The surface this binder covers is a mixed patch on the target, the carboxypeptidase regulatory-like domain-containing protein from Myxococcales bacterium. It has a greasy, partly aromatic middle made by strand residues, with arginines and a few other polar groups around it. The binder is a small helical protein that lays its second and third helices across the patch. Structures and outcomes here are computed, not measured: the effect of each sequence change is read from how a structure prediction model scores the interface, so real binding remains unknown.

Target sequence: MSQRSKQRRGGAPQRRSRRWLLMTLGSAFLAVGCLSPTLPLPPPDKPDVEGPDQDGYVTLSGWVPAYSLAQALNLRTGEIAGQVTDASGRYEFKLRAEMGDDCVFWFDDDTERSPSVRFEIR

Starting binder sequence: MSLREFLRELIEEYREFEREQISSLSYAERAEFYKAVARLYVELYREARSEREADRAIDGFLEYYDKKLDAYERAQ

This is the structural model for those sequences.
Amino acid sequence: MSQRSKQRRGGAPQRRSRRWLLMTLGSAFLAVGCLSPTLPLPPPDKPDVEGPDQDGYVTLSGWVPAYSLAQALNLRTGEIAGQVTDASGRYEFKLRAEMGDDCVFWFDDDTERSPSVRFEIR
Amino acid sequence: MSLREFLRELIEEYREFEREQISSLSYAERAEFYKAVARLYVELYREARSEREADRAIDGFLEYYDKKLDAYERAQ
Repeated sequence: MSQRSKQRRGGAPQRRSRRWLLMTLGSAFLAVGCLSPTLPLPPPDKPDVEGPDQDGYVTLSGWVPAYSLAQALNLRTGEIAGQVTDASGRYEFKLRAEMGDDCVFWFDDDTERSPSVRFEIR
Repeated sequence: MSLREFLRELIEEYREFEREQISSLSYAERAEFYKAVARLYVELYREARSEREADRAIDGFLEYYDKKLDAYERAQ
């Protein structure tokens, strides 16, 4: 999922190419259990909210895993904003919103999307 | 009919087109198609009458938003 925001880290391979298989080298897959466990991403904490400012923007902030794309949707307007986090996992970005608006927040790492969390502006 | 019922029917028409015809669209056209469906789910959220309906509308939005991003990436 290389095309997330203007702050993306660049050149992520296509979905299929991320699974490019050194495994064609015949590495043994030891199926010790009956299934390969995949742990789903946890839902994020709700963003901290500042504002709205005089231009009608709130500032959303908090933490998600490092190098993730944090995103929020304003359910009233349909507008989306987001930011790719660095090694710290800290995000801070603006979204146009009014007091009382319903929003949803989620993040994506390179492989999957987290569950979303709904929150209200103030 | 109600706006909620209308939106559900319209979304189903779009999903039927996707099942039958999406391969005829360029990736740029697919991205615009998926964007339109995602917007319809936001509209459906506004008409939700229960938490379950609201959650389903948000899930529908996220599904098609992901498809839009993938199509947009492929259009590059």

On the target, the middle of the patch is Leu73, Leu75, Ile80, Val104 and Trp106, with Gln71, Asp102, Arg113 and Arg118 around it. In the starting binder, helix 2 brings Tyr45 to target Leu75 and Asp102, and Arg46 to the backbone of target Leu75 and Arg76. Helix 3 supplies Ile58, Phe61, Leu62 and Tyr65 for the greasy middle, while the acids Glu51, Asp55 and Asp66 pair with target arginines. This starting design is the first baseline.

Step 1 is Y45W + I58F, and the pair is computed to be strongly unfavorable. In the baseline, binder Tyr45 touches target Leu75 and hydrogen-bonds to Asp102, while binder Ile58 sits against Leu75 and Arg118. With both side chains enlarged, the model no longer settles on a binding position. Extra bulk may be hard to fit here, but the two changes can't be separated. The baseline stays.

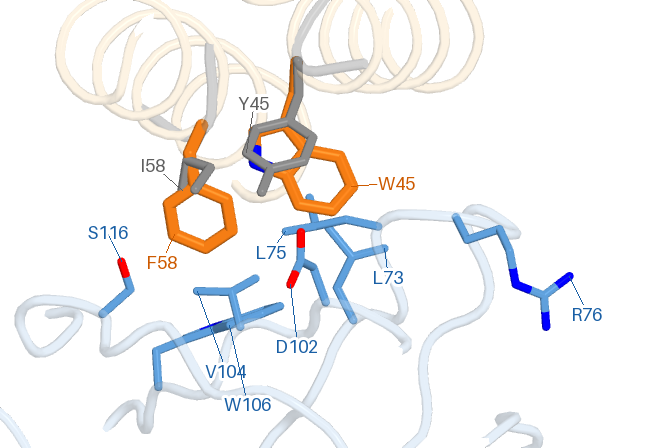
Close-up of Y45W and I58F laid onto the earlier design's pose, old side chains gray, new ones orange, and target residues including Leu75, Asp102 and Val104 blue. Here and below, any dashes link polar atoms that lie close in one sampled model; the text counts only contacts that most of the models share.

Step 2 is F61W + L69N. The modelled interaction gets much weaker, and the baseline is kept. Binder Phe61 lies against target Leu73, Ile80 and Trp106; binder Leu69 has no lasting contact with the target. Again no reliable placement comes out. Tryptophan is larger than phenylalanine, which may be a poor fit, though L69N could also contribute, for instance by disturbing the binder itself.

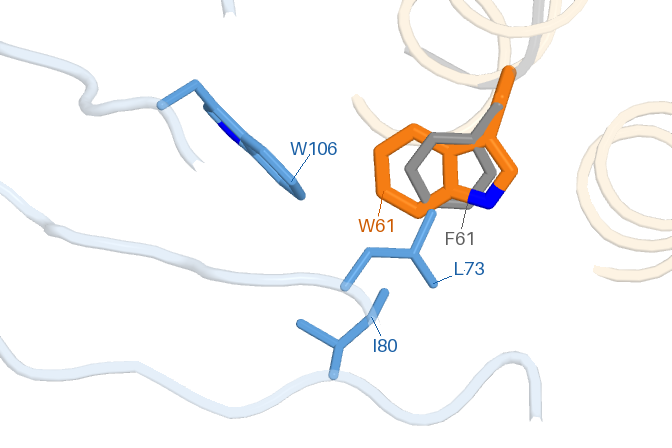
Close-up of F61W laid onto the earlier design's pose, with target Leu73, Ile80 and Trp106.

Step 3 is L62Q + Y65H, which the calculation strongly disfavors. Binder Leu62 covers target Trp106 and Arg113, and binder Tyr65 reaches Gln71, Ile80 and Trp106, with a hydrogen bond to Gln71. Both replacements are more polar than this greasy part of the target would seem to suit, and the predicted pose is lost. Which one matters more is open. Neither is carried forward.

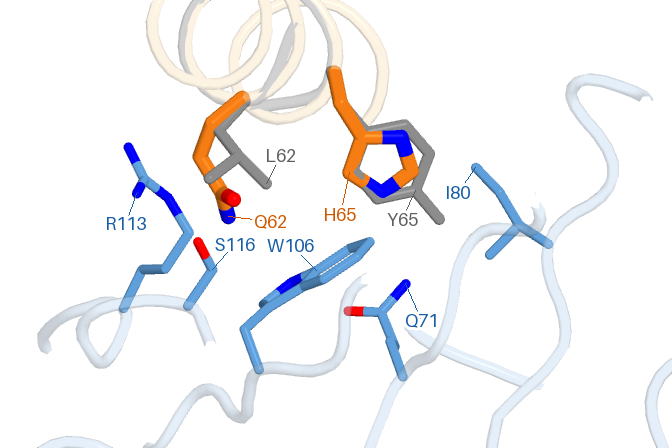
Close-up of L62Q and Y65H laid onto the earlier design's pose, with target Gln71, Ile80, Trp106, Arg113 and Ser116.

Step 4 is A54K + D55E, and it is predicted to bind more tightly than the baseline. The contacts wouldn't suggest it. Binder Lys54 now lies along target Arg118 despite the matching positive charges, and Glu55 loses the salt bridge that Asp55 made to that arginine. The binder shifts slightly, and Tyr45 gains contact with target Asp102 and Arg118, which may help. Both changes are carried forward into the new baseline.

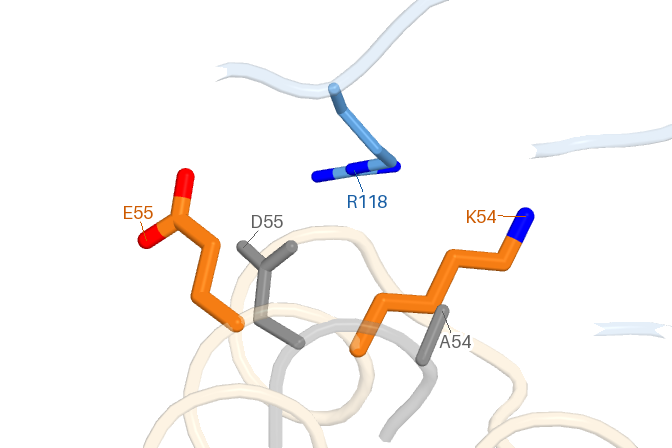
Close-up of A54K and D55E beside target Arg118.

Step 5 is F61W + E73K, tried on that new baseline. It is computed to be far less favorable. Binder Glu73 has no steady contact with the target, whereas Phe61 sits on the greasy middle, and the model once more finds no dependable pose. F61W has now appeared in two failing pairs with different partners, so it is the likelier culprit, though it has never been tested alone. The baseline is unchanged.

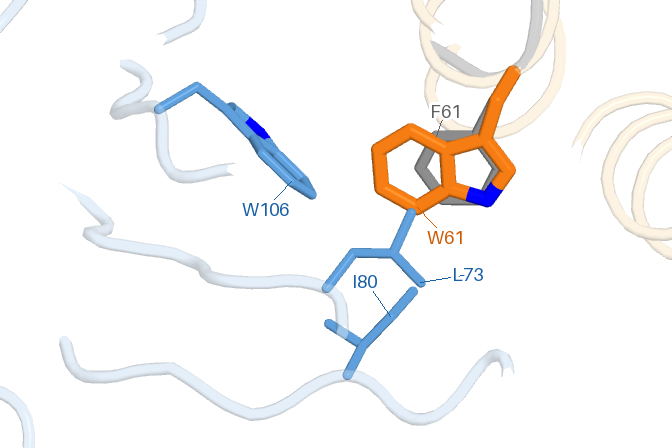
Close-up of F61W laid onto the earlier design's pose, with target Leu73, Ile80 and Trp106.

Step 6 is R46M + E73V, predicted to bind more weakly than the baseline. Binder Arg46 hydrogen-bonds through its side chain to the backbone of target Leu75 and Arg76. Methionine can't do that, and it keeps only a marginal touch on the same two residues. Position 73 stays free of the target before and after. The pose also moves, so the contacts alone don't settle the cause. The baseline stands.

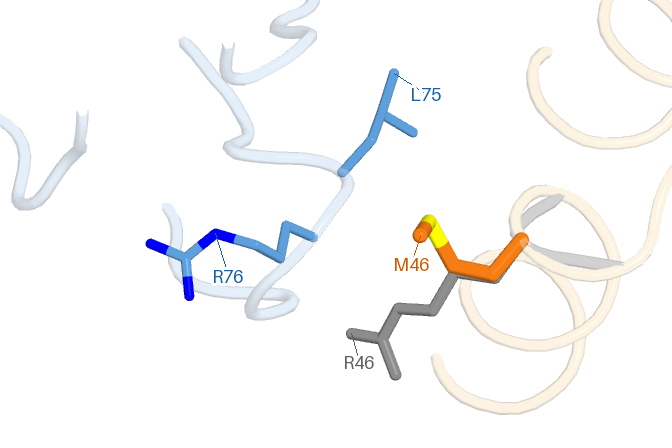
Close-up of R46M, the old binder laid onto the new pose, with target Leu75 and Arg76.

Step 7 is L62M + Y65F, and the calculation rates it about level with the baseline, which is kept. Binder Met62 still covers target Trp106 and Arg113, as Leu62 did. Phe65 lacks tyrosine's hydroxyl and loses Gln71, but holds on to Ile80 and Trp106. Elsewhere Ile58 gains Val104, while Phe61 drops Ile80 and Trp106 and Lys54 lets go of Arg118. Gains and losses may roughly cancel.

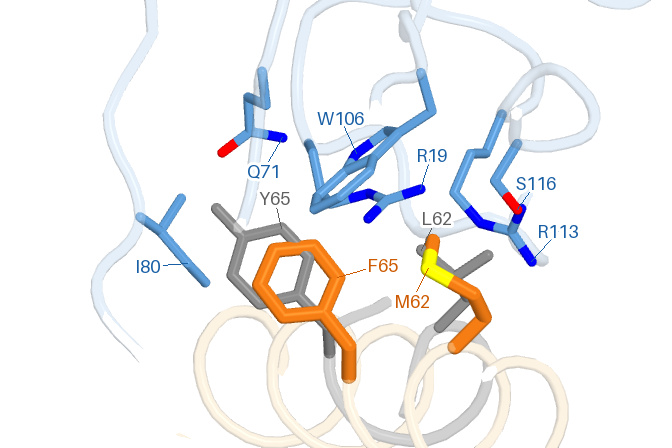
Close-up of L62M and Y65F, with target residues including Gln71, Ile80, Trp106 and Arg113.

Step 8 is R4Y + L62F, and it is favored by the calculation over the baseline. Binder Phe62 still meets target Trp106 and Arg113 and now also touches Val104 and Ser116. Ile58 reaches Val104 and Tyr65 reaches Arg113, although Phe61 gives up Ile80 and Arg46 gives up one of its two backbone hydrogen bonds. Position 4 never contacts the target. The larger aromatic ring at 62 is a plausible reason, but R4Y isn't isolated. Both changes join the baseline.

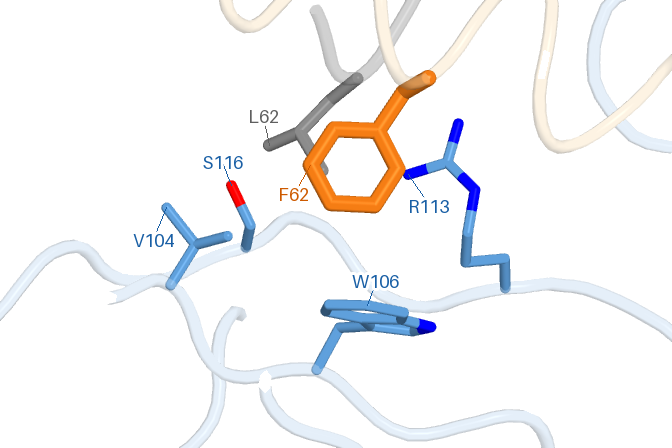
Close-up of L62F, with target Val104, Trp106, Arg113 and Ser116.

Step 9 is I58R + E73I, and the modelled interaction becomes far weaker. In the current baseline, binder Ile58 touches target Leu75, Val104 and Arg118. Arginine would bring a positive charge to a greasy spot that already has a positive neighbor in Arg118, a likely reason for the lost pose. Glu73 still has no target contact to lose. The baseline stays.

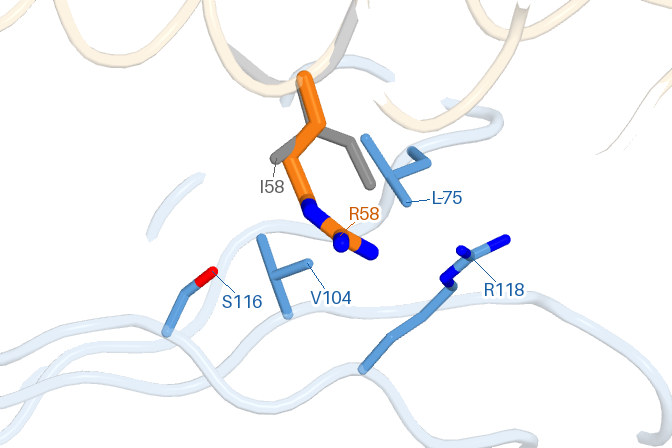
Close-up of I58R laid onto the earlier design's pose, with target Leu75, Val104, Ser116 and Arg118.

Step 10 is R46E + E73Q, and it comes out level with the baseline, so nothing is carried forward. Binder Arg46 had kept a hydrogen bond to the backbone of target Arg76; Glu46 loses it and only grazes Leu75 and Arg76. Gln73, like Glu73, makes no steady contact. That hydrogen bond therefore looks dispensable in this setting, unless something in the shifted pose makes up for it.

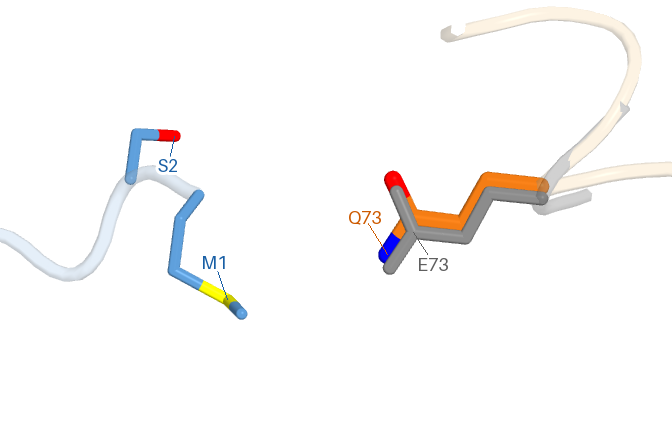
Close-up of E73Q, with target Met1 and Ser2.

Step 11 is V42N + E73D, which is computed to be strongly unfavorable. Binder Val42 rests on target Leu75. Asn42 instead hydrogen-bonds through its side chain to the backbone of Leu75 and Gly78, yet Tyr45 loses its hydrogen bond to Arg118 and Ile58 its contact there. A polar side chain may be a poor trade for a greasy one beside Leu75. Position 73 is again out of contact, and the baseline holds.

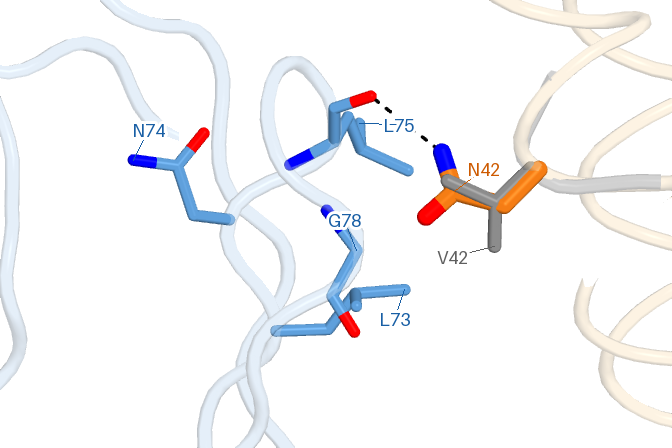
Close-up of V42N, the old binder laid onto the new pose, with target Leu73, Asn74, Leu75 and Gly78.

Step 12 is E9R + R46K, with no real change in predicted binding. Lys46 keeps the positive charge, the contact with target Arg76 and the hydrogen bond to its backbone, so an even result is easy to accept. Binder position 9 doesn't meet the target with either residue. The baseline is retained.

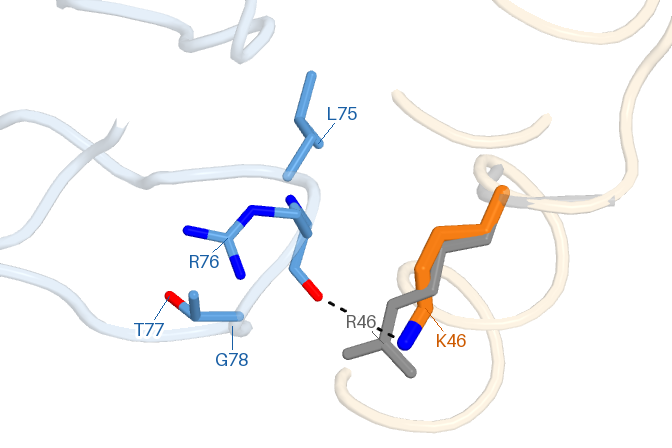
Close-up of R46K, with target Leu75, Arg76, Thr77 and Gly78.

Step 13 is I58E + F62M, heavily disfavored by the calculation. Binder Ile58 and Phe62 together cover much of target Leu75, Val104 and Trp106. Here one becomes charged and the other loses its ring, and no trustworthy pose remains. A negative charge might have been expected to suit nearby Arg118, but it doesn't rescue the pair; the greasy surroundings may count for more. The baseline is untouched.

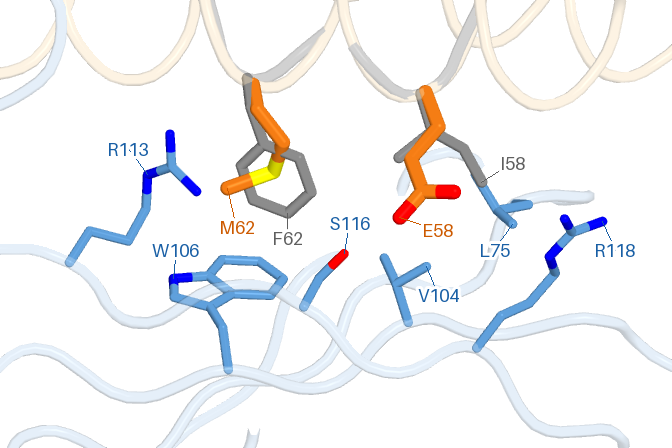
Close-up of I58E and F62M laid onto the earlier design's pose, with target residues including Leu75, Val104, Trp106 and Arg118.

Step 14 is R46T + E55M, another pair that the model scores much like the baseline. Thr46 still touches target Arg76 but makes no hydrogen bond to its backbone. Position 55 has only a faint contact with Arg118, whether glutamate or methionine. Ile58 loses Arg118 without visible cost. Both positions look forgiving here, and the baseline doesn't move.

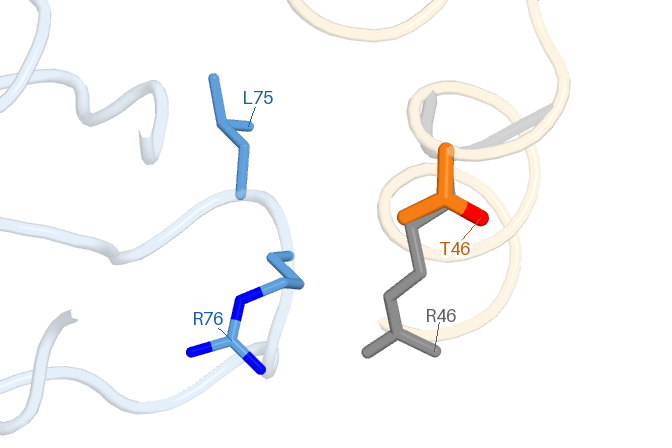
Close-up of R46T, the old binder laid onto the new pose, with target Leu75 and Arg76.

Step 15 is R46W + K54E, and it is predicted to bind much more weakly. Glu54 does form a salt bridge with target Arg118, replacing a like-charged neighbor, but Glu51 loses its own salt bridge to the same arginine. Ile58 also leaves Val104, and Trp46 keeps Arg76 without the hydrogen bond. One acid seems to have displaced another for little gain, though the bulky tryptophan may share the blame. The baseline remains.

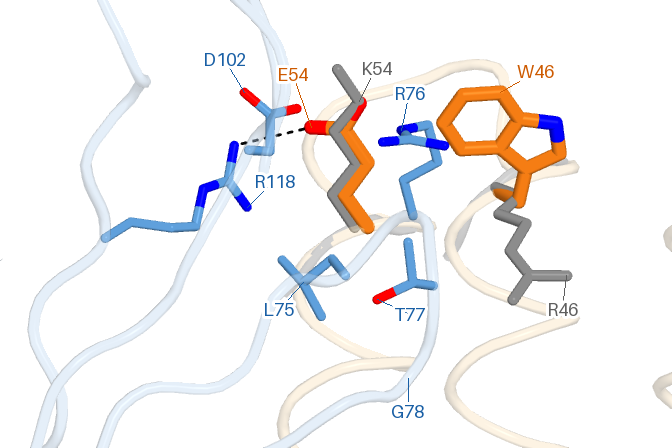
Close-up of R46W and K54E, with target residues including Leu75, Arg76, Asp102 and Arg118.

Step 16 is K54I + I58A, and the computed interaction is far poorer than the baseline's. Alanine is much smaller than isoleucine and can't cover target Leu75, Val104 and Arg118 as fully, which may be why the pose dissolves. K54I also removes a charge near Arg118, and its share is unknown. Neither change is kept.

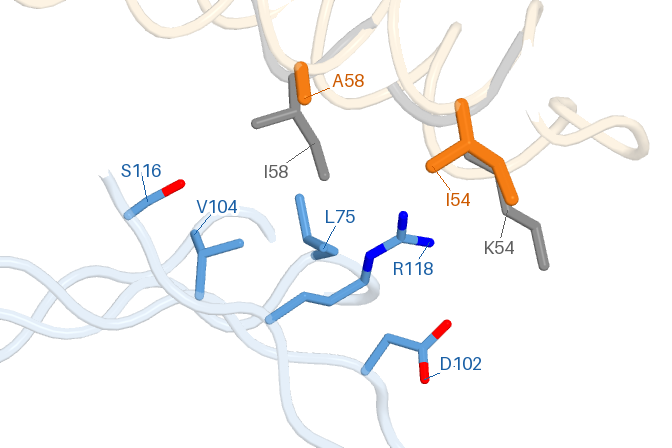
Close-up of K54I and I58A laid onto the earlier design's pose, with target residues including Leu75, Val104 and Arg118.

Step 17 is D66Y + E73G, which lands about even with the baseline. Binder Asp66 makes a salt bridge to target Arg113. Tyr66 gives that up but lies against Arg113 and Asp108, with hydrogen bonds to Trp106 and Asp108. Val42 gains Gly78 and Phe61 regains Ile80, while Ile58 loses Arg118 and Tyr65 loses Arg113. The new aromatic contacts may offset the lost charge pairing. The baseline stays in place.

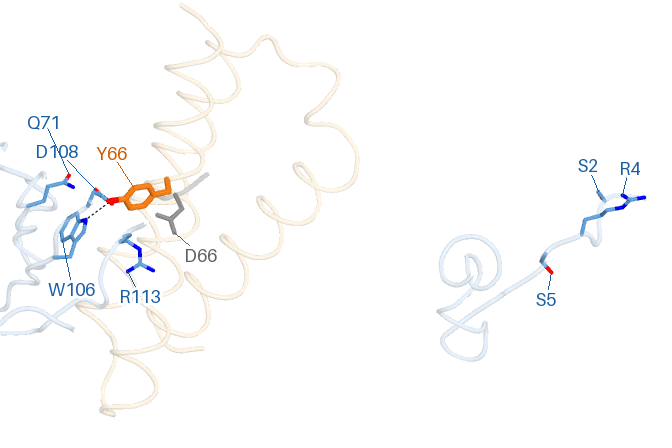
Close-up of D66Y, with target residues including Gln71, Trp106, Asp108 and Arg113.

Step 18 is E51K + F62H, and it is computed to be very unfavorable. Binder Glu51 holds target Arg118 by a salt bridge; Lys51 carries the same charge as that arginine and makes no steady contact. His62 keeps Trp106 and Arg113 and hydrogen-bonds to Ser116, but loses Val104. Charge repulsion at 51 is a reasonable suspect, with the change at 62 possibly adding to it. The baseline carries on.

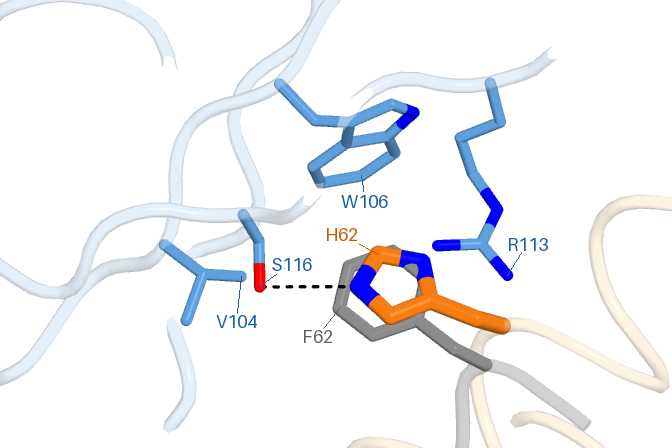
Close-up of F62H, with target Val104, Trp106, Arg113 and Ser116.

Step 19 is E51Q + F62M, and the prediction is again much weaker binding than the baseline. Gln51 still hydrogen-bonds to target Arg118 but has no charge to offer it. Met62 keeps Trp106 and Arg113 and loses Val104 and Ser116, while Val42 leaves Leu75. Both positions lose something, so the damage can't be assigned to one. The baseline is not replaced.

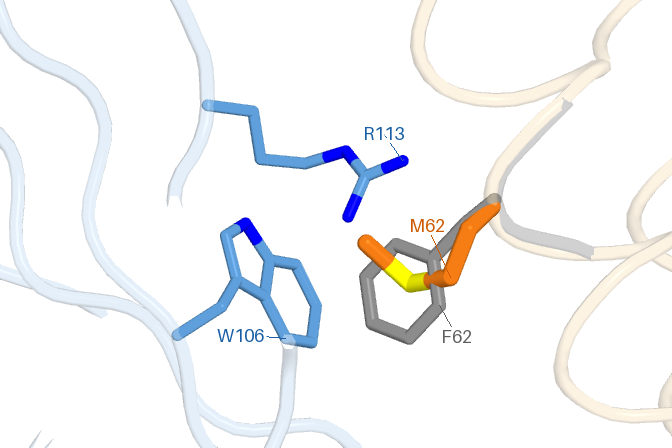
Close-up of F62M, the old binder laid onto the new pose, with target Trp106 and Arg113.

The best design overall is therefore the one from step 8, carrying R4Y + A54K + D55E + L62F, and the calculation favors it over the starting design by a large margin.

Final binder sequence: MSLYEFLRELIEEYREFEREQISSLSYAERAEFYKAVARLYVELYREARSEREKERAIDGFFEYYDKKLDAYERAQ

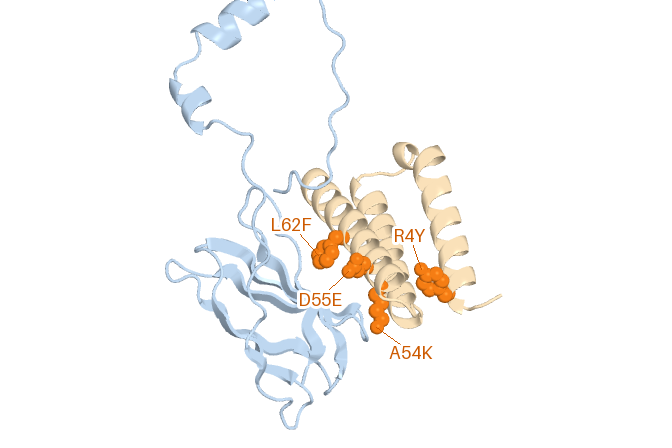
The whole final complex, target pale blue and binder pale orange, with the side chains that differ from the start as orange spheres.

What the predictions favor for this target is a greasy core on the binder's third helix with acids beside it. Position 58 wants a mid-sized greasy side chain: isoleucine stays, and every pair that replaces it, with phenylalanine, arginine, glutamate or alanine, fails badly. Position 61 favors phenylalanine over tryptophan. Position 62 seems best as phenylalanine, facing target Val104 and Trp106; leucine and methionine scored alike in the earlier background, while glutamine and histidine appear only in failing pairs. Position 65 wants an aromatic ring, with tyrosine or phenylalanine both workable and histidine doubtful.

On helix 2, valine at 42 and tyrosine at 45 look worth keeping near target Leu75. Position 46 is tolerant: lysine, threonine and glutamate are all neutral in their pairs, though methionine and tryptophan sit in losing ones. For target Arg118, glutamate at 51 is the safest choice, although both of its replacements came with a change at 62. Lysine at 54 belongs to an improved pair for reasons the contacts don't make clear. Near target Arg113, position 66 accepts aspartate or tyrosine.

The main things to avoid are polar or charged side chains in the greasy middle, oversized rings where phenylalanine already fits, and loss of the negative charge facing Arg118. Since every step changed two residues, these remain leanings to test one change at a time.